# Editing a minibinder against a Holdemania filiformis Hpt domain-containing protein

A phenylalanine ringed by aliphatic and charged side chains marks this largely helical site on an Hpt domain-containing protein from Holdemania filiformis. All structures and binding changes were computed from modelled interfaces, not measured.

Target sequence: MTVEQCYKQLGGDYADIIRRMRTDERVIKFLGMLLRDDSFCQLKTALENEDYETAFRASHTLKGVLLNLSLTSQARVISELTEVLRARQANEQIGPLFDQAEMAYRQLTAVIEDLLGKKEQS

Starting binder: DVEEAKELALDVIDDLDDEEVAQQLRDVVEEAVAIDDNAEEFRRAQEKFRRIAEENLPEDEAGINRMAFRWLINFLREDRRRRRRARQ

A model of the two together, with the target as the first chain:
């Protein structure tokens, strides 16, 4: 899989990320660092603990990371959850929106792992 | 790891057209690497990097640089925490 194919599969903007990063090799390095970013894990843990302040900050950070990487379709999914979390309190929409964000994030990581050649899980 | 995060941060800084800004950001990277185990110093380094980048770079270049630096800070803080525990 190429970086361009990865972006097309994820609904990202390949032309935009190449304009900013210059090379596929640098994009690959940034995507590798994204897999090591802890924002999603922090978001999930914060919601499990009903810590809506931390949940908002984590979702906002993740949205920013996805936008910086021109992964715009993925960022849009997280943005919906971020807007509800902005109030920093319980809301019936958080559960369904988090489920959507988790599904999108799993797709994101799976596609990036395929790009990087990390598909050796049994 | 810390070395991979530092290399990436410096790599994107090196692409900047404004050498004076690039040097200021490199200086902040070196300041951060020298921090031993002080959350407030790490916070100040992040704020200094943010200010220089946002005041001098287009939004998308500033965003990329700040993201790479945040990852470096996170790895540095984790590295220093591990070293502190090893000394106890």

The 88-residue binder met that phenylalanine, target F30, with L8 and V12 of helix 1 and I64, M67, A68 and W71 of helix 4. Each variant was built on and compared with the template, the best design so far. Edited positions always belong to the binder.

## E4→T/L8→T/D11→E/F75→L

E4 and D11 formed salt bridges with target R36 and R26, respectively. L8 lay against target K29, F30 and M33, and F75 against M33 and R36. Predicted affinity decreased. T4 lost its partner, T8 kept only F30, E11 switched to K29, and L75 made little contact. The smaller side chains probably left M33 poorly covered.

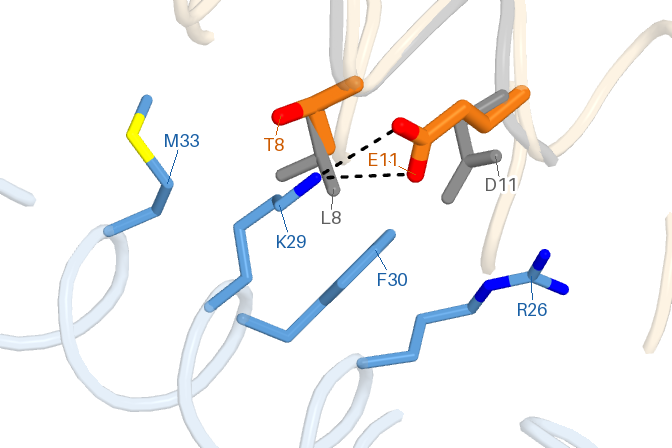
L8→T and D11→E near target R26, K29, F30 and M33, with old side chains gray, new ones orange and target residues blue. Dashes in these pictures mark polar contacts in a single prediction; the text follows the consensus of the predictions, so the two can differ.

## D60→E/A68→L

In helix 4, D60 paired with target R19 and rested on R20, while A68 touched target F30. The variant was a better predicted binder and became the template. E60 kept both contacts despite approaching the like-charged target D16, L68 stayed on F30, and binder W71 gained packing against target D37. Glutamate's reach or leucine's larger nonpolar surface may have helped.

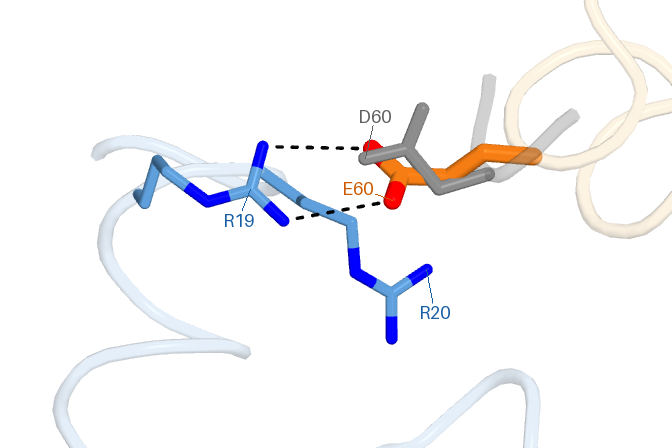
D60→E beside target R19 and R20.

## D1→P/G63→Y/R70→E/N74→D

D1 and N74 grazed target R36 and D38, respectively, and the G63 backbone hydrogen-bonded to target N68. R70 bridged to target D37 and D38 and touched T61. Predicted affinity fell sharply, and the binder could not be placed reliably. New carboxylates facing the target's aspartates were a plausible cause, as was tyrosine's bulk.

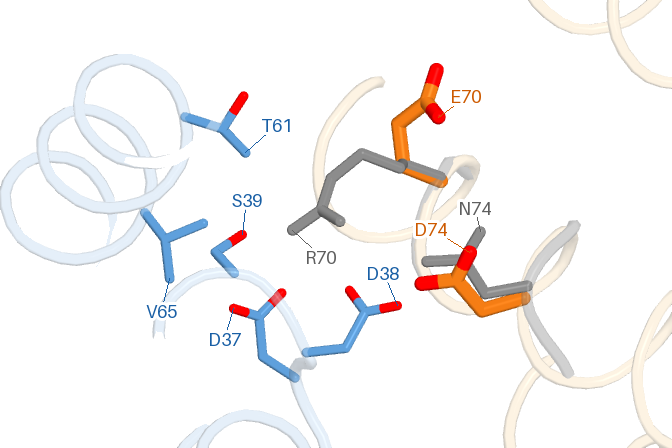
R70→E and N74→D, overlaid on the template's pose, near target D37, D38 and T61.

## D15→E/E60→D

D15 paired with target R22 and R26, and E60 contacted target R19 and R20. This variant was expected to be a weaker binder. E15 retained only R26, D60 merely brushed R20, and binder W71 left target F30. Charges were unchanged, so side-chain length probably mattered.

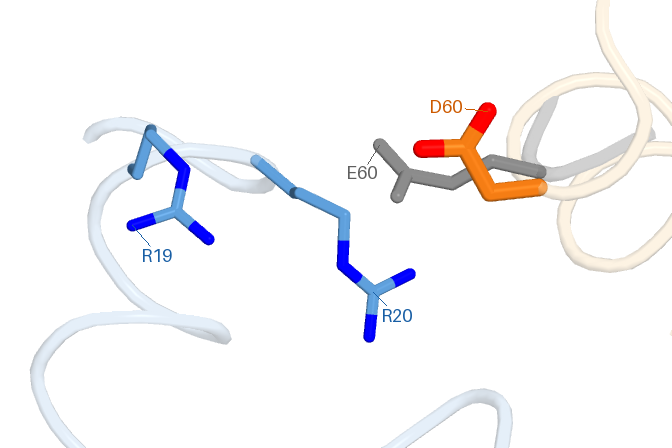
E60→D beside target R19 and R20.

## V12→T/R70→N/N74→D/F75→Q

V12 touched target F30, and F75 covered target M33 and R36. R70 engaged target D37, D38 and T61, with N74 just reaching D38. The combination was predicted to be strongly deleterious, and no dependable pose emerged. It made nonpolar contacts polar and shifted the charge beside the aspartates toward negative, either of which could have been costly.

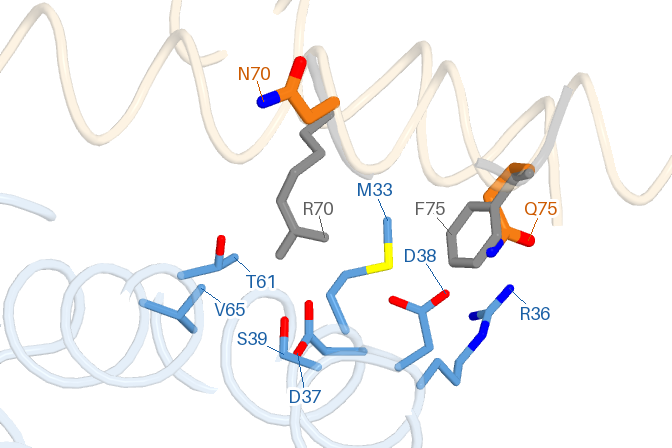
R70→N and F75→Q, superposed on the template's pose, near target M33, R36, D37 and D38.

## D1→Y/I64→A

D1, outside the helices, skimmed target R36, whereas I64 nestled against target M21, F30 and N68. The result was a much poorer predicted binder. Y1 gained packing on R36, but A64 lost F30 and scarcely reached M21 or N68, and binder R70 lost target D38. Alanine likely left a cavity.

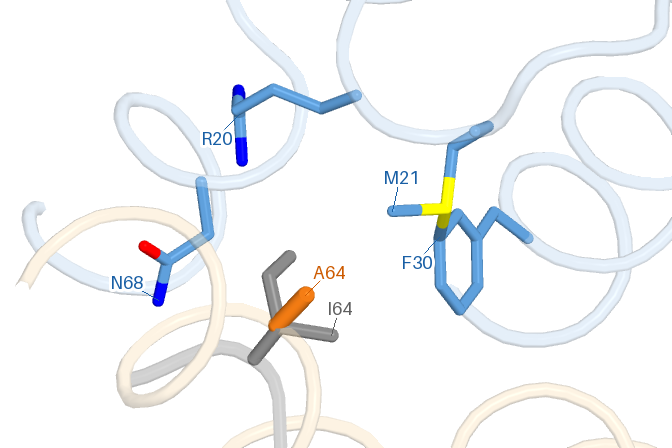
I64→A among target R20, M21, F30 and N68.

## E60→D/R70→N

E60 and R70 held salt bridges to target R19 and to target D37 and D38, respectively. Predicted affinity dropped. D60 kept only R20 packing, and N70 had no lasting contact. Binder V12 gained target R26, but W71 lost target F30. The missing ion pairs offered a likely explanation.

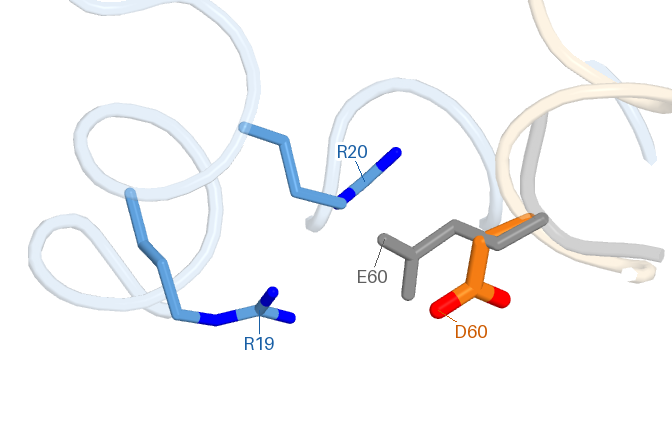
E60→D next to target R19 and R20.

## L8→Q/L68→V

Both leucines lay on target F30, and L8 also touched target K29. The pair was predicted to be deleterious. Q8 contacted F30 and M33, and V68 still reached F30. A polar amide and a shorter, branched side chain probably covered the ring less well.

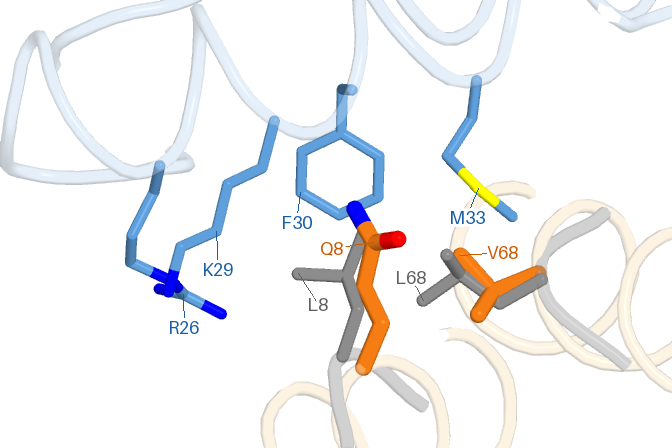
L8→Q and L68→V around target K29, F30 and M33.

## L8→Y/L68→F

The same leucines flanking target F30 were replaced with aromatics. The variant was expected to be a far weaker binder, and its placement was uncertain. Together, the rigid rings may have overcrowded the space around F30.

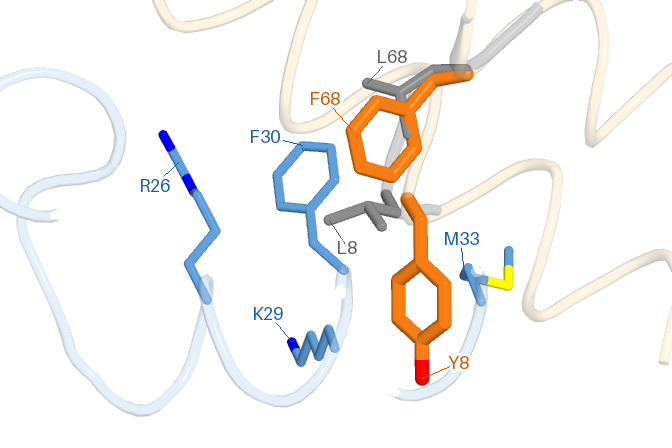
L8→Y and L68→F, laid onto the template's pose, around target K29, F30 and M33.

## I64→T/N74→Y

I64 contacted target M21, F30 and N68, while N74 lay at the fringe of target D38. Predicted affinity declined. T64 kept M21 and F30 and hydrogen-bonded to target R20, but lost N68. Y74 settled against D38, and binder D15 against target R22. These gains apparently did not offset the loss of isoleucine's nonpolar bulk.

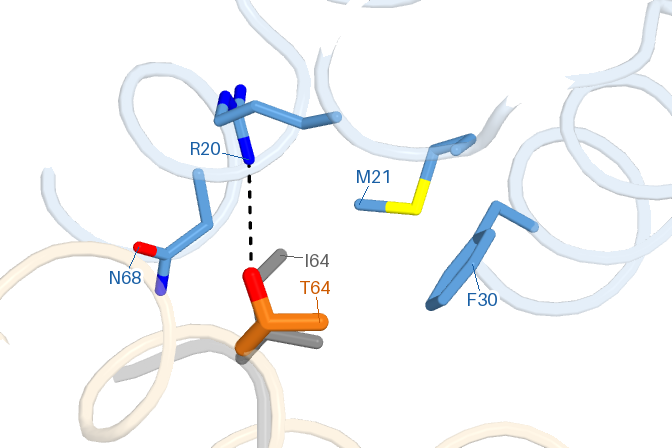
I64→T among target R20, M21, F30 and N68.

## D14→G/V33→L/G63→N/N65→L

D14 (helix 1), V33 (helix 2) and N65 (helix 4) had no persistent target contact, and G63 made a backbone hydrogen bond to target N68. Predicted affinity increased, and this variant became the template. N63 preserved that bond, and the others still made no steady contact. The contacts did not explain the gain, which may have reflected changes within the binder's fold.

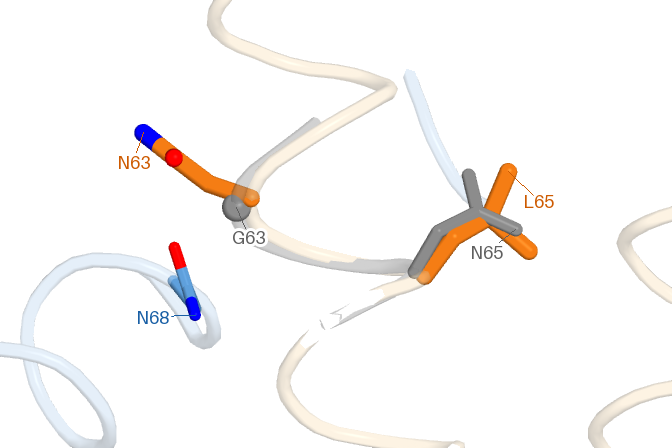
G63→N and N65→L near target N68.

## Q23→E/E60→D/I64→T/L72→F

Q23 and L72 did not engage the target. E60 contacted target R19 and R20, and I64 target M21, F30 and N68. This was a poorer predicted binder. E23 and F72 remained unengaged, while D60 lost R19 and T64 lost N68. Those losses probably outweighed new packing by binder A5 on target M33 and W71 on target V65.

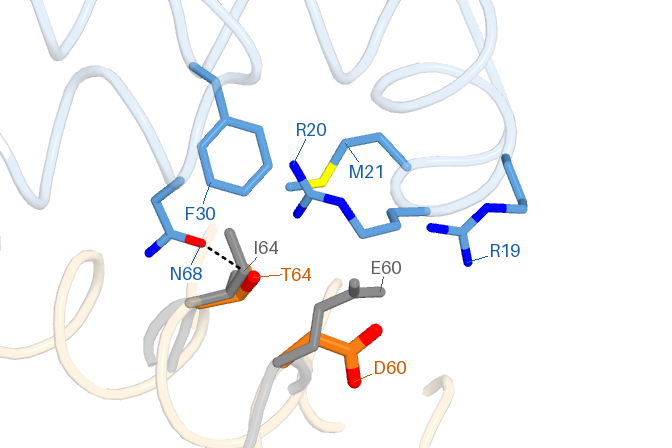
I64→T and E60→D near target R19, R20, M21, F30 and N68.

## E60→L/F75→L

E60 paired with target R19, and F75 rested on target M33 and R36. The variant was expected to be a weaker binder. L60 touched target R20 but could not form a salt bridge, and L75 hardly reached either partner, although binder A5 gained M33. Leucine seemingly replaced neither the charge nor the broad ring.

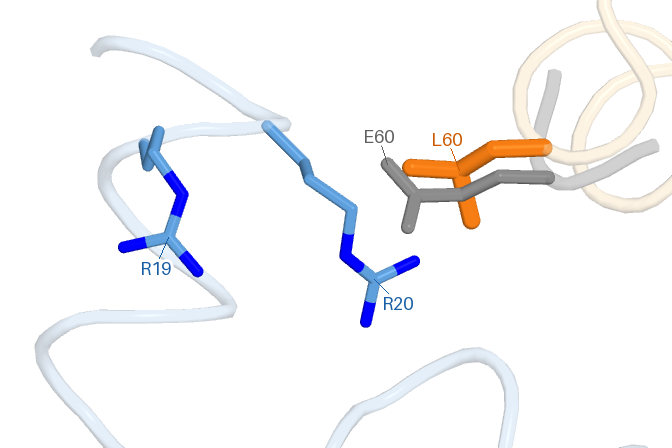
E60→L beside target R19 and R20.

## L8→F/D11→Q/E60→Q/N63→D

L8 touched target K29 and F30, D11 and E60 paired with target R26 and R19, and the N63 backbone bonded to target N68. Predicted affinity decreased steeply. Both salt bridges vanished, and D63 only grazed N68. F8 spread over target R26, F30 and M33, while binder V12 and I64 lost F30 and F75 lost M33. Despite some new packing elsewhere, neutralized acids and a displaced hydrophobic cluster probably dominated.

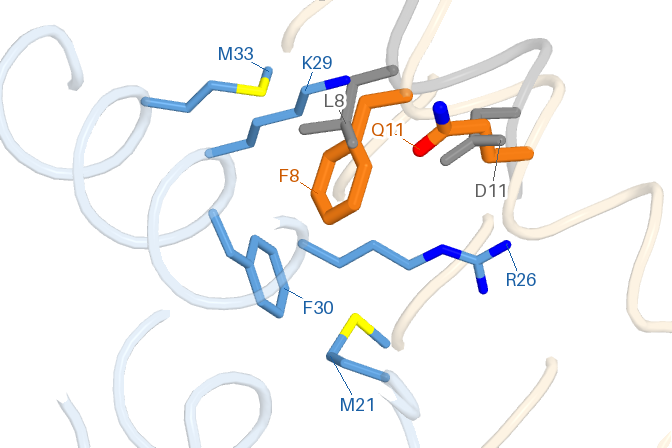
L8→F and D11→Q near target R26, K29, F30 and M33.

## E55→G/R82→A

Neither E55 (helix 3) nor R82 (helix 4) held a steady target contact. The edits were predicted to be neutral and were not kept. The replacements also stayed clear of the target, consistent with little role in the interface.

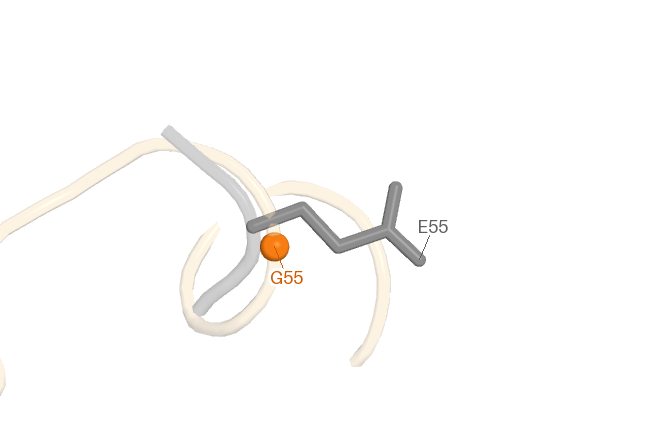
E55→G, with no target residue close enough to draw.

## E7→D/R82→A

E7 (helix 1), like R82, had no stable target partner. Predicted affinity was essentially unchanged, and the template stood. Neither D7 nor A82 engaged the target, which probably explained the tolerance.

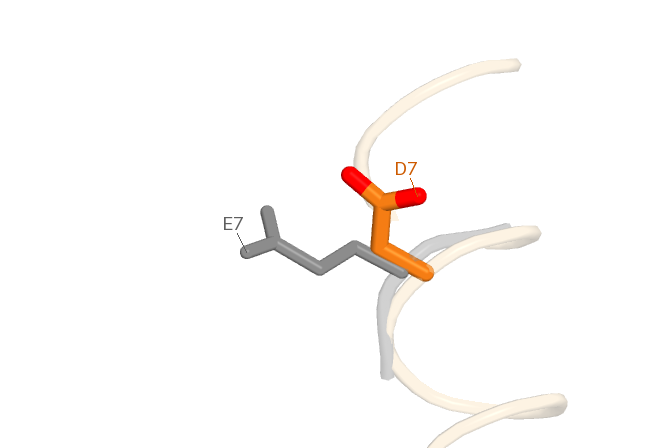
E7→D, with no target residue within drawing range.

## The final design

The best design combined D60→E/A68→L with D14→G/V33→L/G63→N/N65→L. It was a far better predicted binder than the start, with a confidently modelled interface.

Final binder: DVEEAKELALDVIGDLDDEEVAQQLRDVVEEALAIDDNAEEFRRAQEKFRRIAEENLPEEEANILRMLFRWLINFLREDRRRRRRARQ

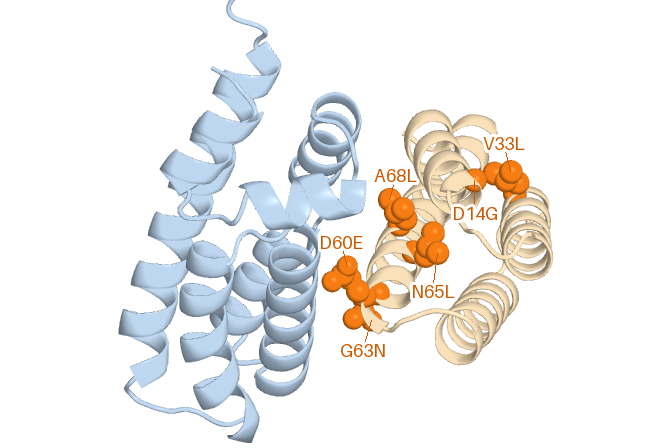
The final complex, with the target pale blue, the binder pale orange and side chains differing from the start as orange spheres.

## What the target wants

Every variant combined edits, so individual preferences remain inferences. The predictions favored aliphatic side chains around target F30: binder L8, V12, I64 and L68, alongside the unedited M67. Aromatics covered the adjoining surface, with the unedited W71 spanning target F30, M33, L34 and D37, and F75 covering M33 and R36.

Around this core, they favored complementary charges: binder E4 for target R36, D11 and D15 for R26, R70 for D37, and E60 for R19. Aspartate at 60 reached R19 in the starting design but not when reintroduced.

The predictions argued against smaller or polar residues at binder positions 8, 64 and 75, paired aromatics at 8 and 68, neutralizing the salt-bridging residues, and acids facing target D37 and D38.